Target, a carrier domain-containing protein from Streptomyces (possibly a single domain of it): MTDRAETATVTAEGAADGTAPGPDPVEEAARAWWIRVASPDGAPPAPDADFFAVGCTSLQAVMVTGGISEDLDEEVPVRLLLQNSRYGAFVTALRAFLATPDDEATDPGRPAW

Starting design, a 63-residue minibinder: GVSIEEVFEMIVKVAKENDDEEEIIEKVKEIIKKYGYDEDKDELIKFAKEAIEYYKLRRKAAA

Predicted structure:
């Protein structure tokens, strides 16, 4: 039962028709930092792998989003990982967030971006 | 209302924007009171201290 989250989707790079023309730098950064923080054996995350189910803490979520933020030179709020703790959901939320310009998201009178 | 995840994010932002631990902790306590998370105070203060240490290390590594 537990192996479906760790192995079933590791091969979902779309080697056939879904092969992307080049690497997705957003997902590459997310995968690298997720593995570095949450995967002590280096196994790549399945899309339904839950960051907190593997034993990670909220500080480790800060490490992941902080590292992605540095790699992409974008501010990545830890809320994205906390609210979307499954890997695939997190990458989707991250892509959606990064599609929004920083200046539009930074109204000083609003706490939420 | 404001969710606990949003409170974690506010704490991270405070810890990133400030380098004075005492100031950060005071701001975090204000956030906890403002949004009614006093039942989670111990956890949120622990997280804030961990975030402070994390960003302190990142600033040292960048120097």
């Amino acid at each position: 039962m537990t192996d479906r989250a760790e192995t079933a989707t590791v091969t979902a790079e779309g080697a056939a028709d879904g092969t992307a023309p080049g690497p997705d730098p957003v997902e590459e950064a997310a995968r690298a930092w997720w593995i570095r923080v949450a995967s002590p054996d280096g196994a790549p995350p399945a899309p339904d792998a839950d960051f907190f189910a593997v034993g990670c803490t909220s500080l480790q979520a800060v490490m992941v989003t902080g590292g992605i933020s540095e790699d992409l030179d974008e501010e990545v709020p830890v809320r994205l990982l906390l609210q979307n703790s499954r890997y695939g959901a997190f990458v989707t939320a991250l892509r959606a967030f990064l599609a929004t310009p920083d200046d539009e998201a930074t109204d000083p009178g609003r706490p939420a971006w | 209302g404001v969710s606990i995840e949003e409170v974690f994010e506010m704490i991270v932002k405070v810890a990133k924007e400030n380098d004075d631990e005492e100031e950060i902790i005071e701001k975090v306590k204000e956030i906890i009171k403002k949004y009614g998370y006093d039942e989670d105070k111990d956890e949120l203060i622990k997280f804030a201290k961990e975030a402070i240490e994390y960003y302190k290390l990142r600033r040292k590594a960048a120097a």

The site was largely helical. Binder helix 1 lay against target Ser58, the loop residue Pro77, and Val78, Arg79, Leu82 and Gln83, while binder helix 3 covered target Ser58, Leu59, Val62 and Met63. Salt bridges tied the binder to target Glu70, Glu75 and Arg79. All structures and effects on binding were computed with a model, not measured.

## Trial 1: p.Ser3Ile + p.Phe8Leu

Binder Ser3, in a loop, had grazed target Gln83, and Phe8 on helix 1 had rested against target Ser58 and Leu82. Predicted affinity fell, and the starting design remained the running best. The variant could not be placed reliably on the target. Loss of the aromatic ring may have been responsible, but the two edits were not separated.

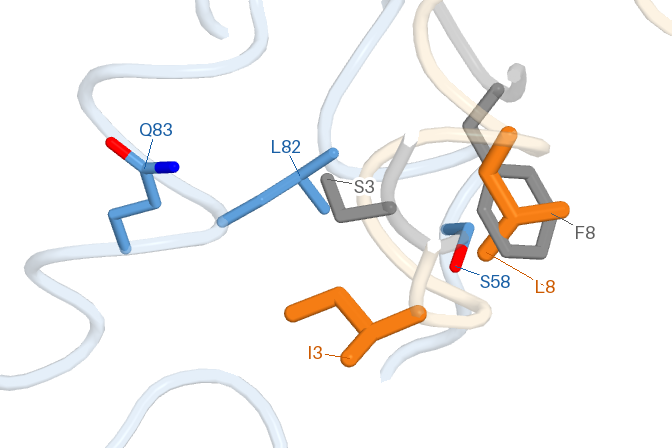
Binder p.Ser3Ile + p.Phe8Leu, with old side chains in gray, new ones in orange, and target Ser58, Leu82 and Gln83 in blue. Here and below, any dashes link polar atoms that lie close in one sampled model; the text counts only contacts that most of the models share.

## Trial 2: p.Glu30Asn

This edit removed the charge of binder Glu30, a helix 2 residue without persistent target contact. Computed binding was essentially unchanged, and the edit was not kept. Asn30 also stayed clear of the target, which probably explained the lack of effect.

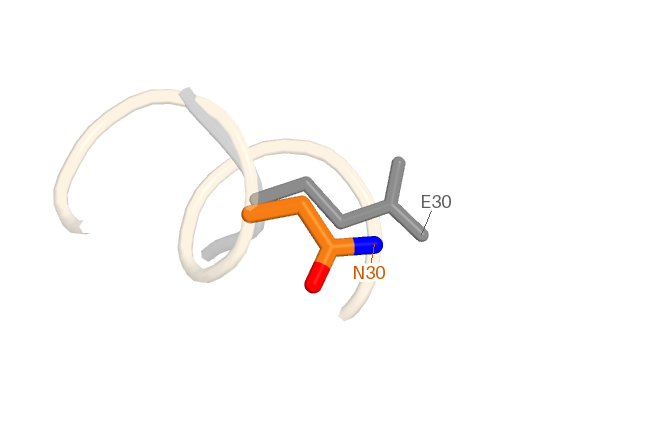
Binder p.Glu30Asn, with no target residue near enough to draw.

## Trial 3: p.Phe8Tyr

A hydroxyl was added to binder Phe8, whose ring lay against target Ser58 and Leu82. The calculation favored the variant, which became the running best. Tyr8 kept both partners, and binder Glu5 gained packing against target Arg79. A ring with a polar tip may have suited a spot bordered by both serine and leucine, although no new hydrogen bond was seen.

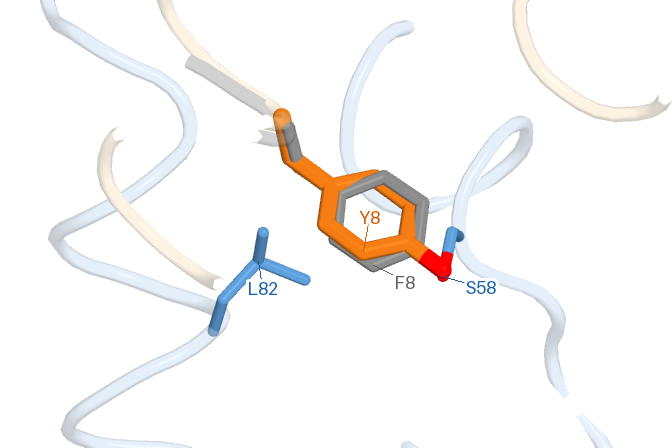
Binder p.Phe8Tyr beside target Ser58 and Leu82.

## Trial 4: p.Glu9Phe + p.Phe47Ile

On helix 1, binder Glu9 had contacted target Pro77 and Arg79, forming a salt bridge with the latter. On helix 3, Phe47 had covered target Ser58 and Val62. Predicted affinity fell steeply, and both edits were discarded. No dependable binding geometry emerged. Loss of the charge pair, reduced packing from the smaller isoleucine, or both could have accounted for this.

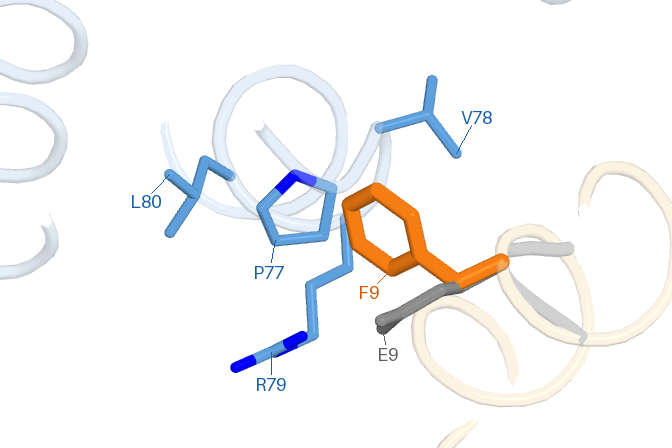
Binder p.Glu9Phe in an overlay with target Pro77, Val78, Arg79 and Leu80.

## Trial 5: p.Glu5Met + p.Glu50Arg

Binder Glu5 on helix 1 had lain along target Arg79, Leu82 and Gln83, and Glu50 on helix 3 had met target Leu59. The pair was far inferior by the score and was dropped. The binder's position became uncertain. Removing two acids and adding a base may have been unfavorable at a site containing target Arg79, but neither edit could be singled out.

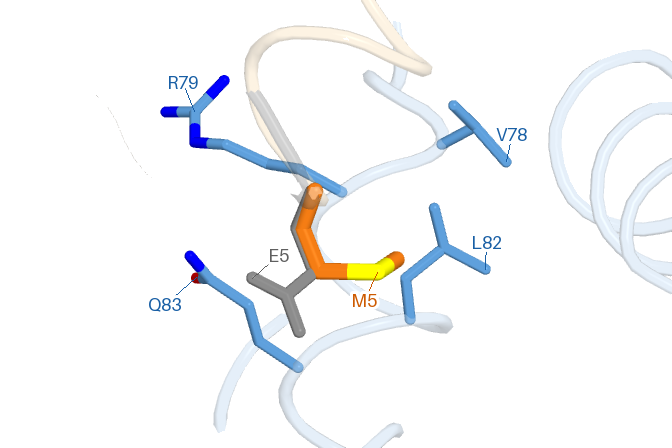
Binder p.Glu5Met in an overlay with target Val78, Arg79, Leu82 and Gln83.

## Trial 6: p.Glu9Leu

Binder Glu9, the neighbor of target Pro77 and charge partner of target Arg79, was now replaced alone. Computed binding went down sharply, so the glutamate stayed. The complex could not be modelled with confidence. Leucine offers hydrophobic surface but cannot pair with arginine, which suggested that the carboxylate mattered at this position.

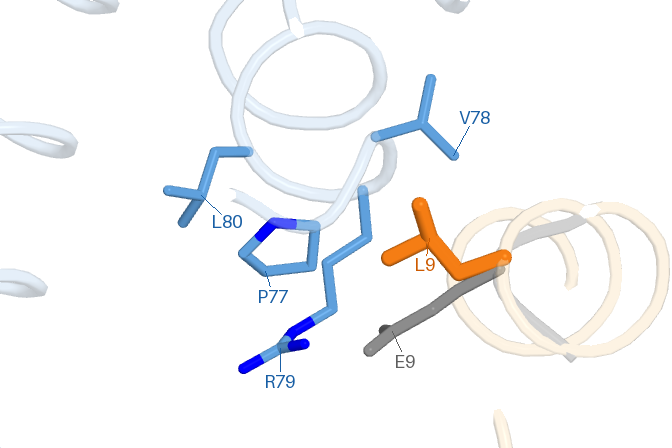
Binder p.Glu9Leu in an overlay with target Pro77, Val78, Arg79 and Leu80.

## Trial 7: p.Glu9Asp

The same binder glutamate, set against target Pro77 and Arg79, was shortened by one methylene. Predicted affinity rose, giving a new running best. Asp9 preserved the packing and salt bridge and added hydrogen bonds to the backbone of target Val78 and Arg79. Backbone amides at the start of a helix often lack partners, and the shorter side chain probably placed its carboxylate where it could satisfy them.

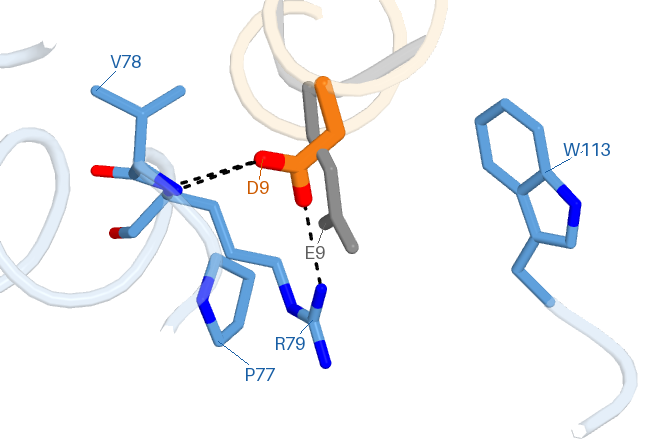
Binder p.Glu9Asp with target Pro77, Val78, Arg79 and Trp113.

## Trial 8: p.Glu5Tyr

An aromatic residue replaced binder Glu5, which had touched target Arg79, Leu82 and Gln83. The variant was about level with the running best by the score and was not adopted. Tyr5 reached the same residues, while binder Tyr8 lost its contact with target Ser58. Any benefit of the larger ring may have been offset by that loss.

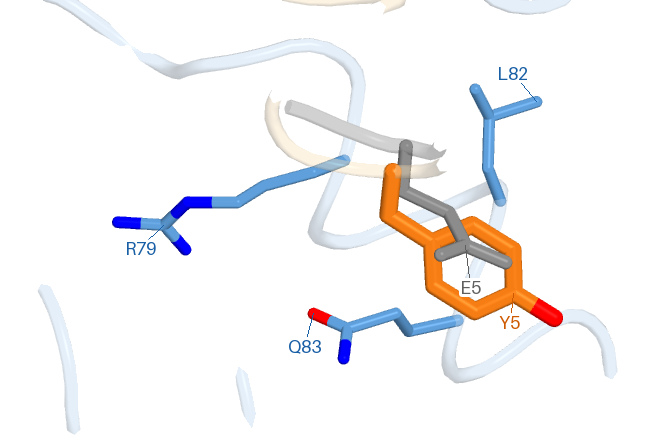
Binder p.Glu5Tyr beside target Arg79, Leu82 and Gln83.

## Trial 9: p.Lys13Arg

Binder Lys13 on helix 1 had leaned on Trp113, the target's last residue. Predicted affinity held steady, and lysine was retained. Arg13 only brushed target Glu75, suggesting that the tryptophan contact had contributed little.

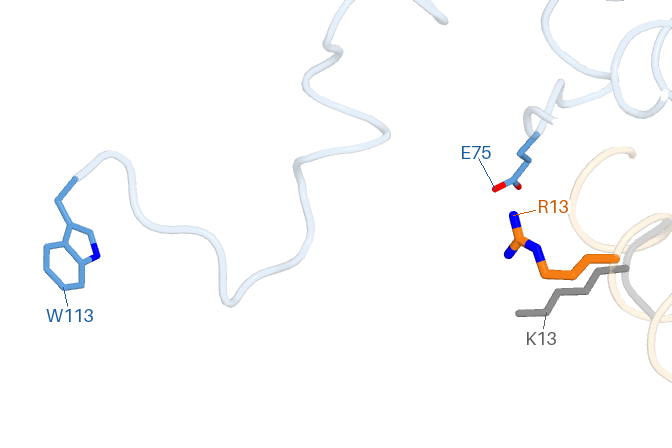
Binder p.Lys13Arg with target Glu75 and Trp113.

## Trial 10: p.Lys34Arg + p.Ala51Leu

Binder Lys34 on helix 2 had made no lasting target contact, and Ala51 on helix 3 had scarcely reached target Leu59. Computed binding went up, and both edits were carried forward. Leu51 settled against target Val62, whereas binder Arg34 remained outside the interface. Added hydrophobic packing was the more plausible cause, although the leucine was not tested alone.

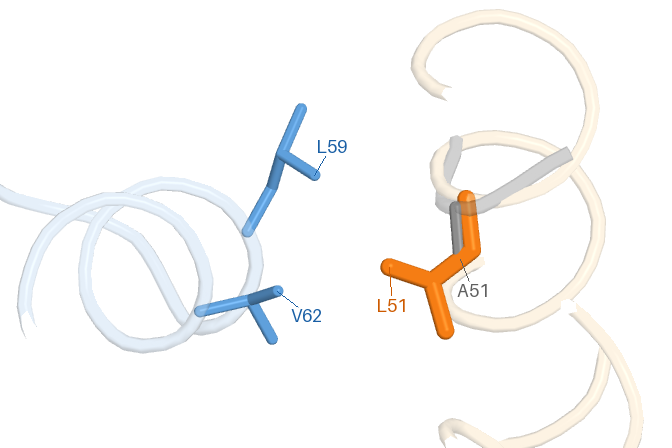
Binder p.Ala51Leu beside target Leu59 and Val62.

## Trial 11: p.Lys13Arg

This edit was repeated on the updated running best, where binder Lys13 had no stable target partner. The calculation showed no clear preference, and the edit was set aside. Arg13 skimmed target Pro111, Ala112 and Trp113, contacts at the chain end that were probably too slight to matter.

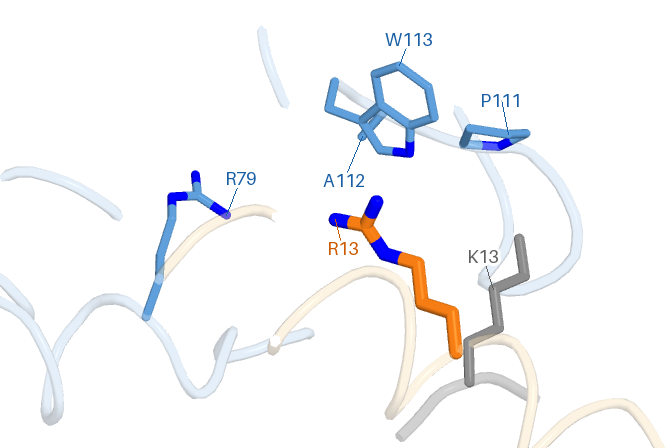
Binder p.Lys13Arg with target Arg79, Pro111, Ala112 and Trp113.

## Trial 12: p.Tyr8His

Binder Tyr8, spanning target Ser58 and Leu82, was exchanged for a smaller polar aromatic. Computed binding hardly moved, so tyrosine stayed. His8 retained only the contact with target Leu82, implying that a ring against this leucine mattered more than reaching the serine.

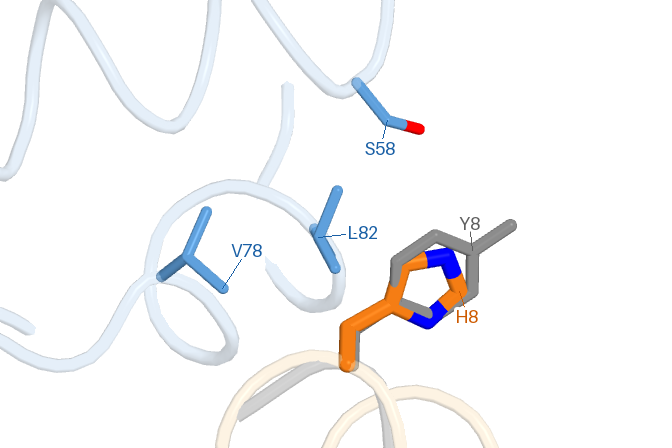
Binder p.Tyr8His with target Ser58, Val78 and Leu82.

## Trial 13: p.Tyr8Thr + p.Glu50Ile

Binder Tyr8 had rested on target Ser58 and Leu82, while binder Glu50 by now made only glancing contact with target Leu59. The calculation strongly disfavored the pair, and neither edit was kept. The binder adopted a different pose, with its Thr8 on target Val62 and its Ile50 on target Trp33 and Arg36. The short threonine may have failed to replace the ring, or the isoleucine may have encouraged a competing arrangement.

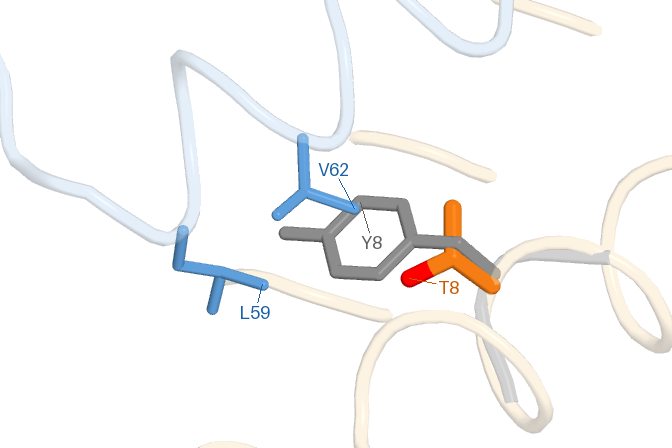
Binder p.Tyr8Thr in an overlay with target Leu59 and Val62.

## Trial 14: p.Glu5Tyr + p.Lys27Arg

Binder Glu5 had contacted target Arg79, Leu82 and Gln83, and Lys27 on binder helix 2 had lacked a regular target partner. The combination was superior by the score and became the running best. Tyr5 kept the same neighbors, and Arg27 gained none. The ring may have covered that surface more fully, but p.Glu5Tyr alone had been neutral in trial 8, on an earlier design, so the gain could not be assigned to either edit.

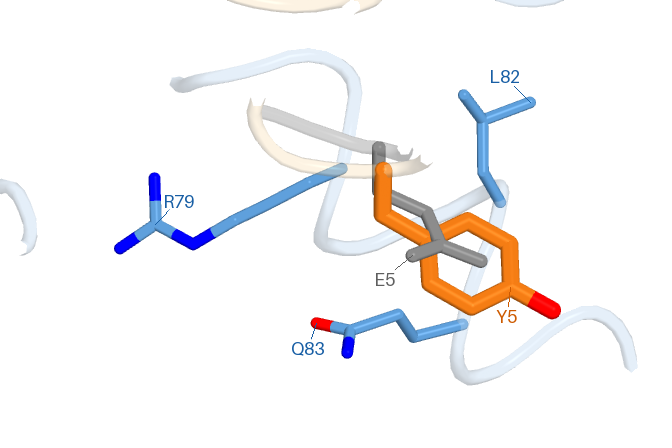
Binder p.Glu5Tyr with target Arg79, Leu82 and Gln83.

## Trial 15: p.Gly1Ser + p.Glu30Asn

Neither Gly1, at the binder's amino terminus, nor Glu30, on its second helix, had consistently touched the target. Predicted affinity rose, and both edits were retained. The new residues also stayed off the target, and p.Glu30Asn alone had made no difference in trial 2. The contacts did not explain this result.

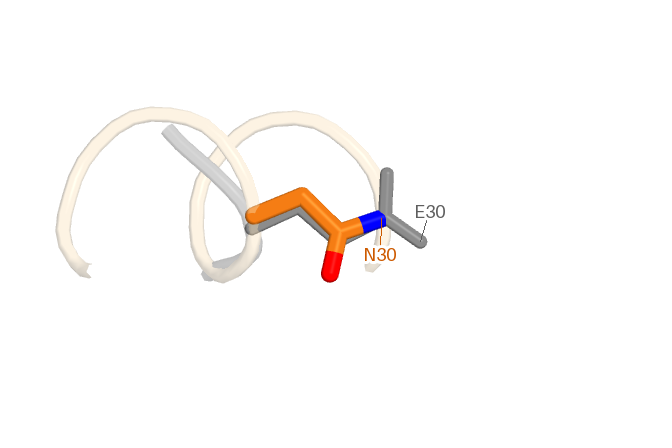
Binder p.Glu30Asn, with no target residue within drawing range.

## Trial 16: p.Asp38Glu

Binder Asp38, a loop residue outside the interface, was lengthened by one methylene. Computed binding was much the same, and the running best stood. Glu38 kept the charge and found no steady target partner, consistent with a neutral change.

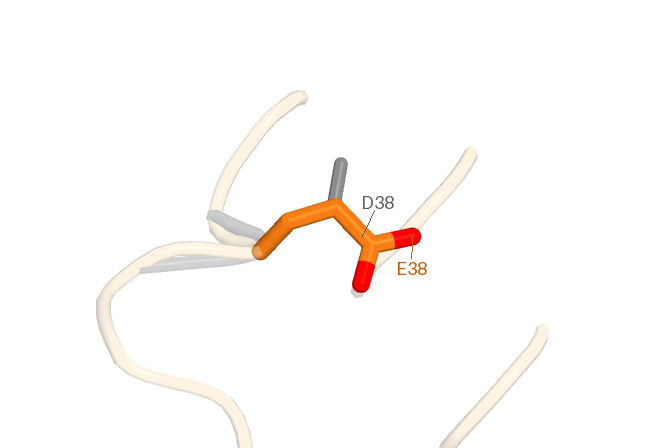
Binder p.Asp38Glu in an overlay, with no target residue close enough to show.

## Trial 17: p.Asp9Trp + p.Glu50Tyr

Binder Asp9 had touched target Pro77, paired with target Arg79 and hydrogen-bonded to the target backbone at Val78 and Arg79. Binder Glu50 had grazed target Leu59. Predicted affinity fell by a wide margin, and both edits were rejected. No reliable pose was obtained. Tryptophan cannot reproduce the carboxylate's interactions, a likely cause in view of trial 6, although the tyrosine may have contributed.

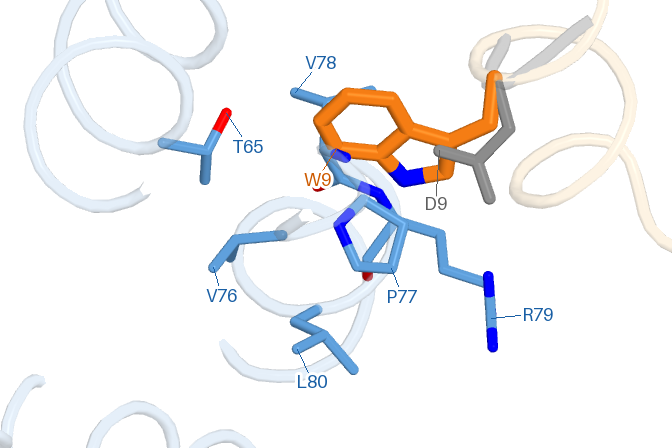
Binder p.Asp9Trp in an overlay with target Thr65, Val76, Pro77, Val78, Arg79 and Leu80.

## Final design and interface preferences

The best design overall came from trial 15: SVSIYEVYDMIVKVAKENDDEEEIIERVKNIIKRYGYDEDKDELIKFAKELIEYYKLRRKAAA

It carried p.Gly1Ser + p.Glu5Tyr + p.Phe8Tyr + p.Glu9Asp + p.Lys27Arg + p.Glu30Asn + p.Lys34Arg + p.Ala51Leu. It was far superior to the starting design by the score, and its interface was predicted with confidence.

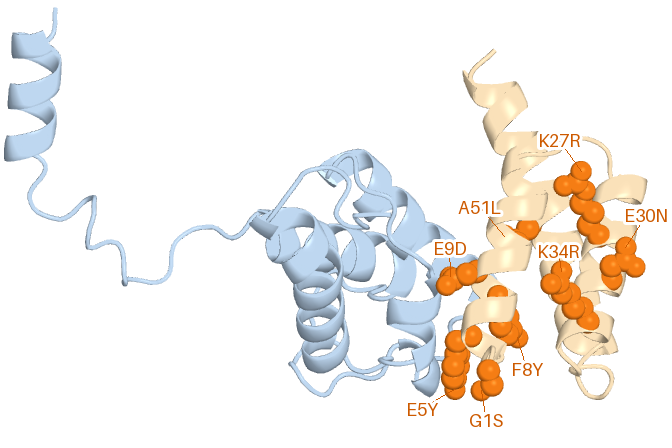
The final complex, with the target in pale blue, the binder in pale orange and side chains that differ from the start as orange spheres.

The predictions most clearly favored a short acidic side chain at binder position 9, where aspartate engaged both the charge of target Arg79 and the adjacent backbone. At binder position 8 they favored a polar aromatic ring against target Leu82, with tyrosine ahead of phenylalanine and histidine comparable to tyrosine. Binder position 5 accepted glutamate or tyrosine against target Arg79, Leu82 and Gln83.

On helix 3, the favored design presented large hydrophobic surfaces: Phe47 to target Ser58 and Val62, Leu51 to target Val62, and Tyr54 to target Leu59 and Met63. Binder Arg58 added a salt bridge with target Glu70. None of these was tested individually.

The predictions argued against a hydrophobic residue at binder position 9. Nonaromatic residues at position 8, isoleucine at position 47 and replacements of binder Glu50 also appeared only in disfavored designs, but always alongside another edit, so the case for avoiding them was less certain.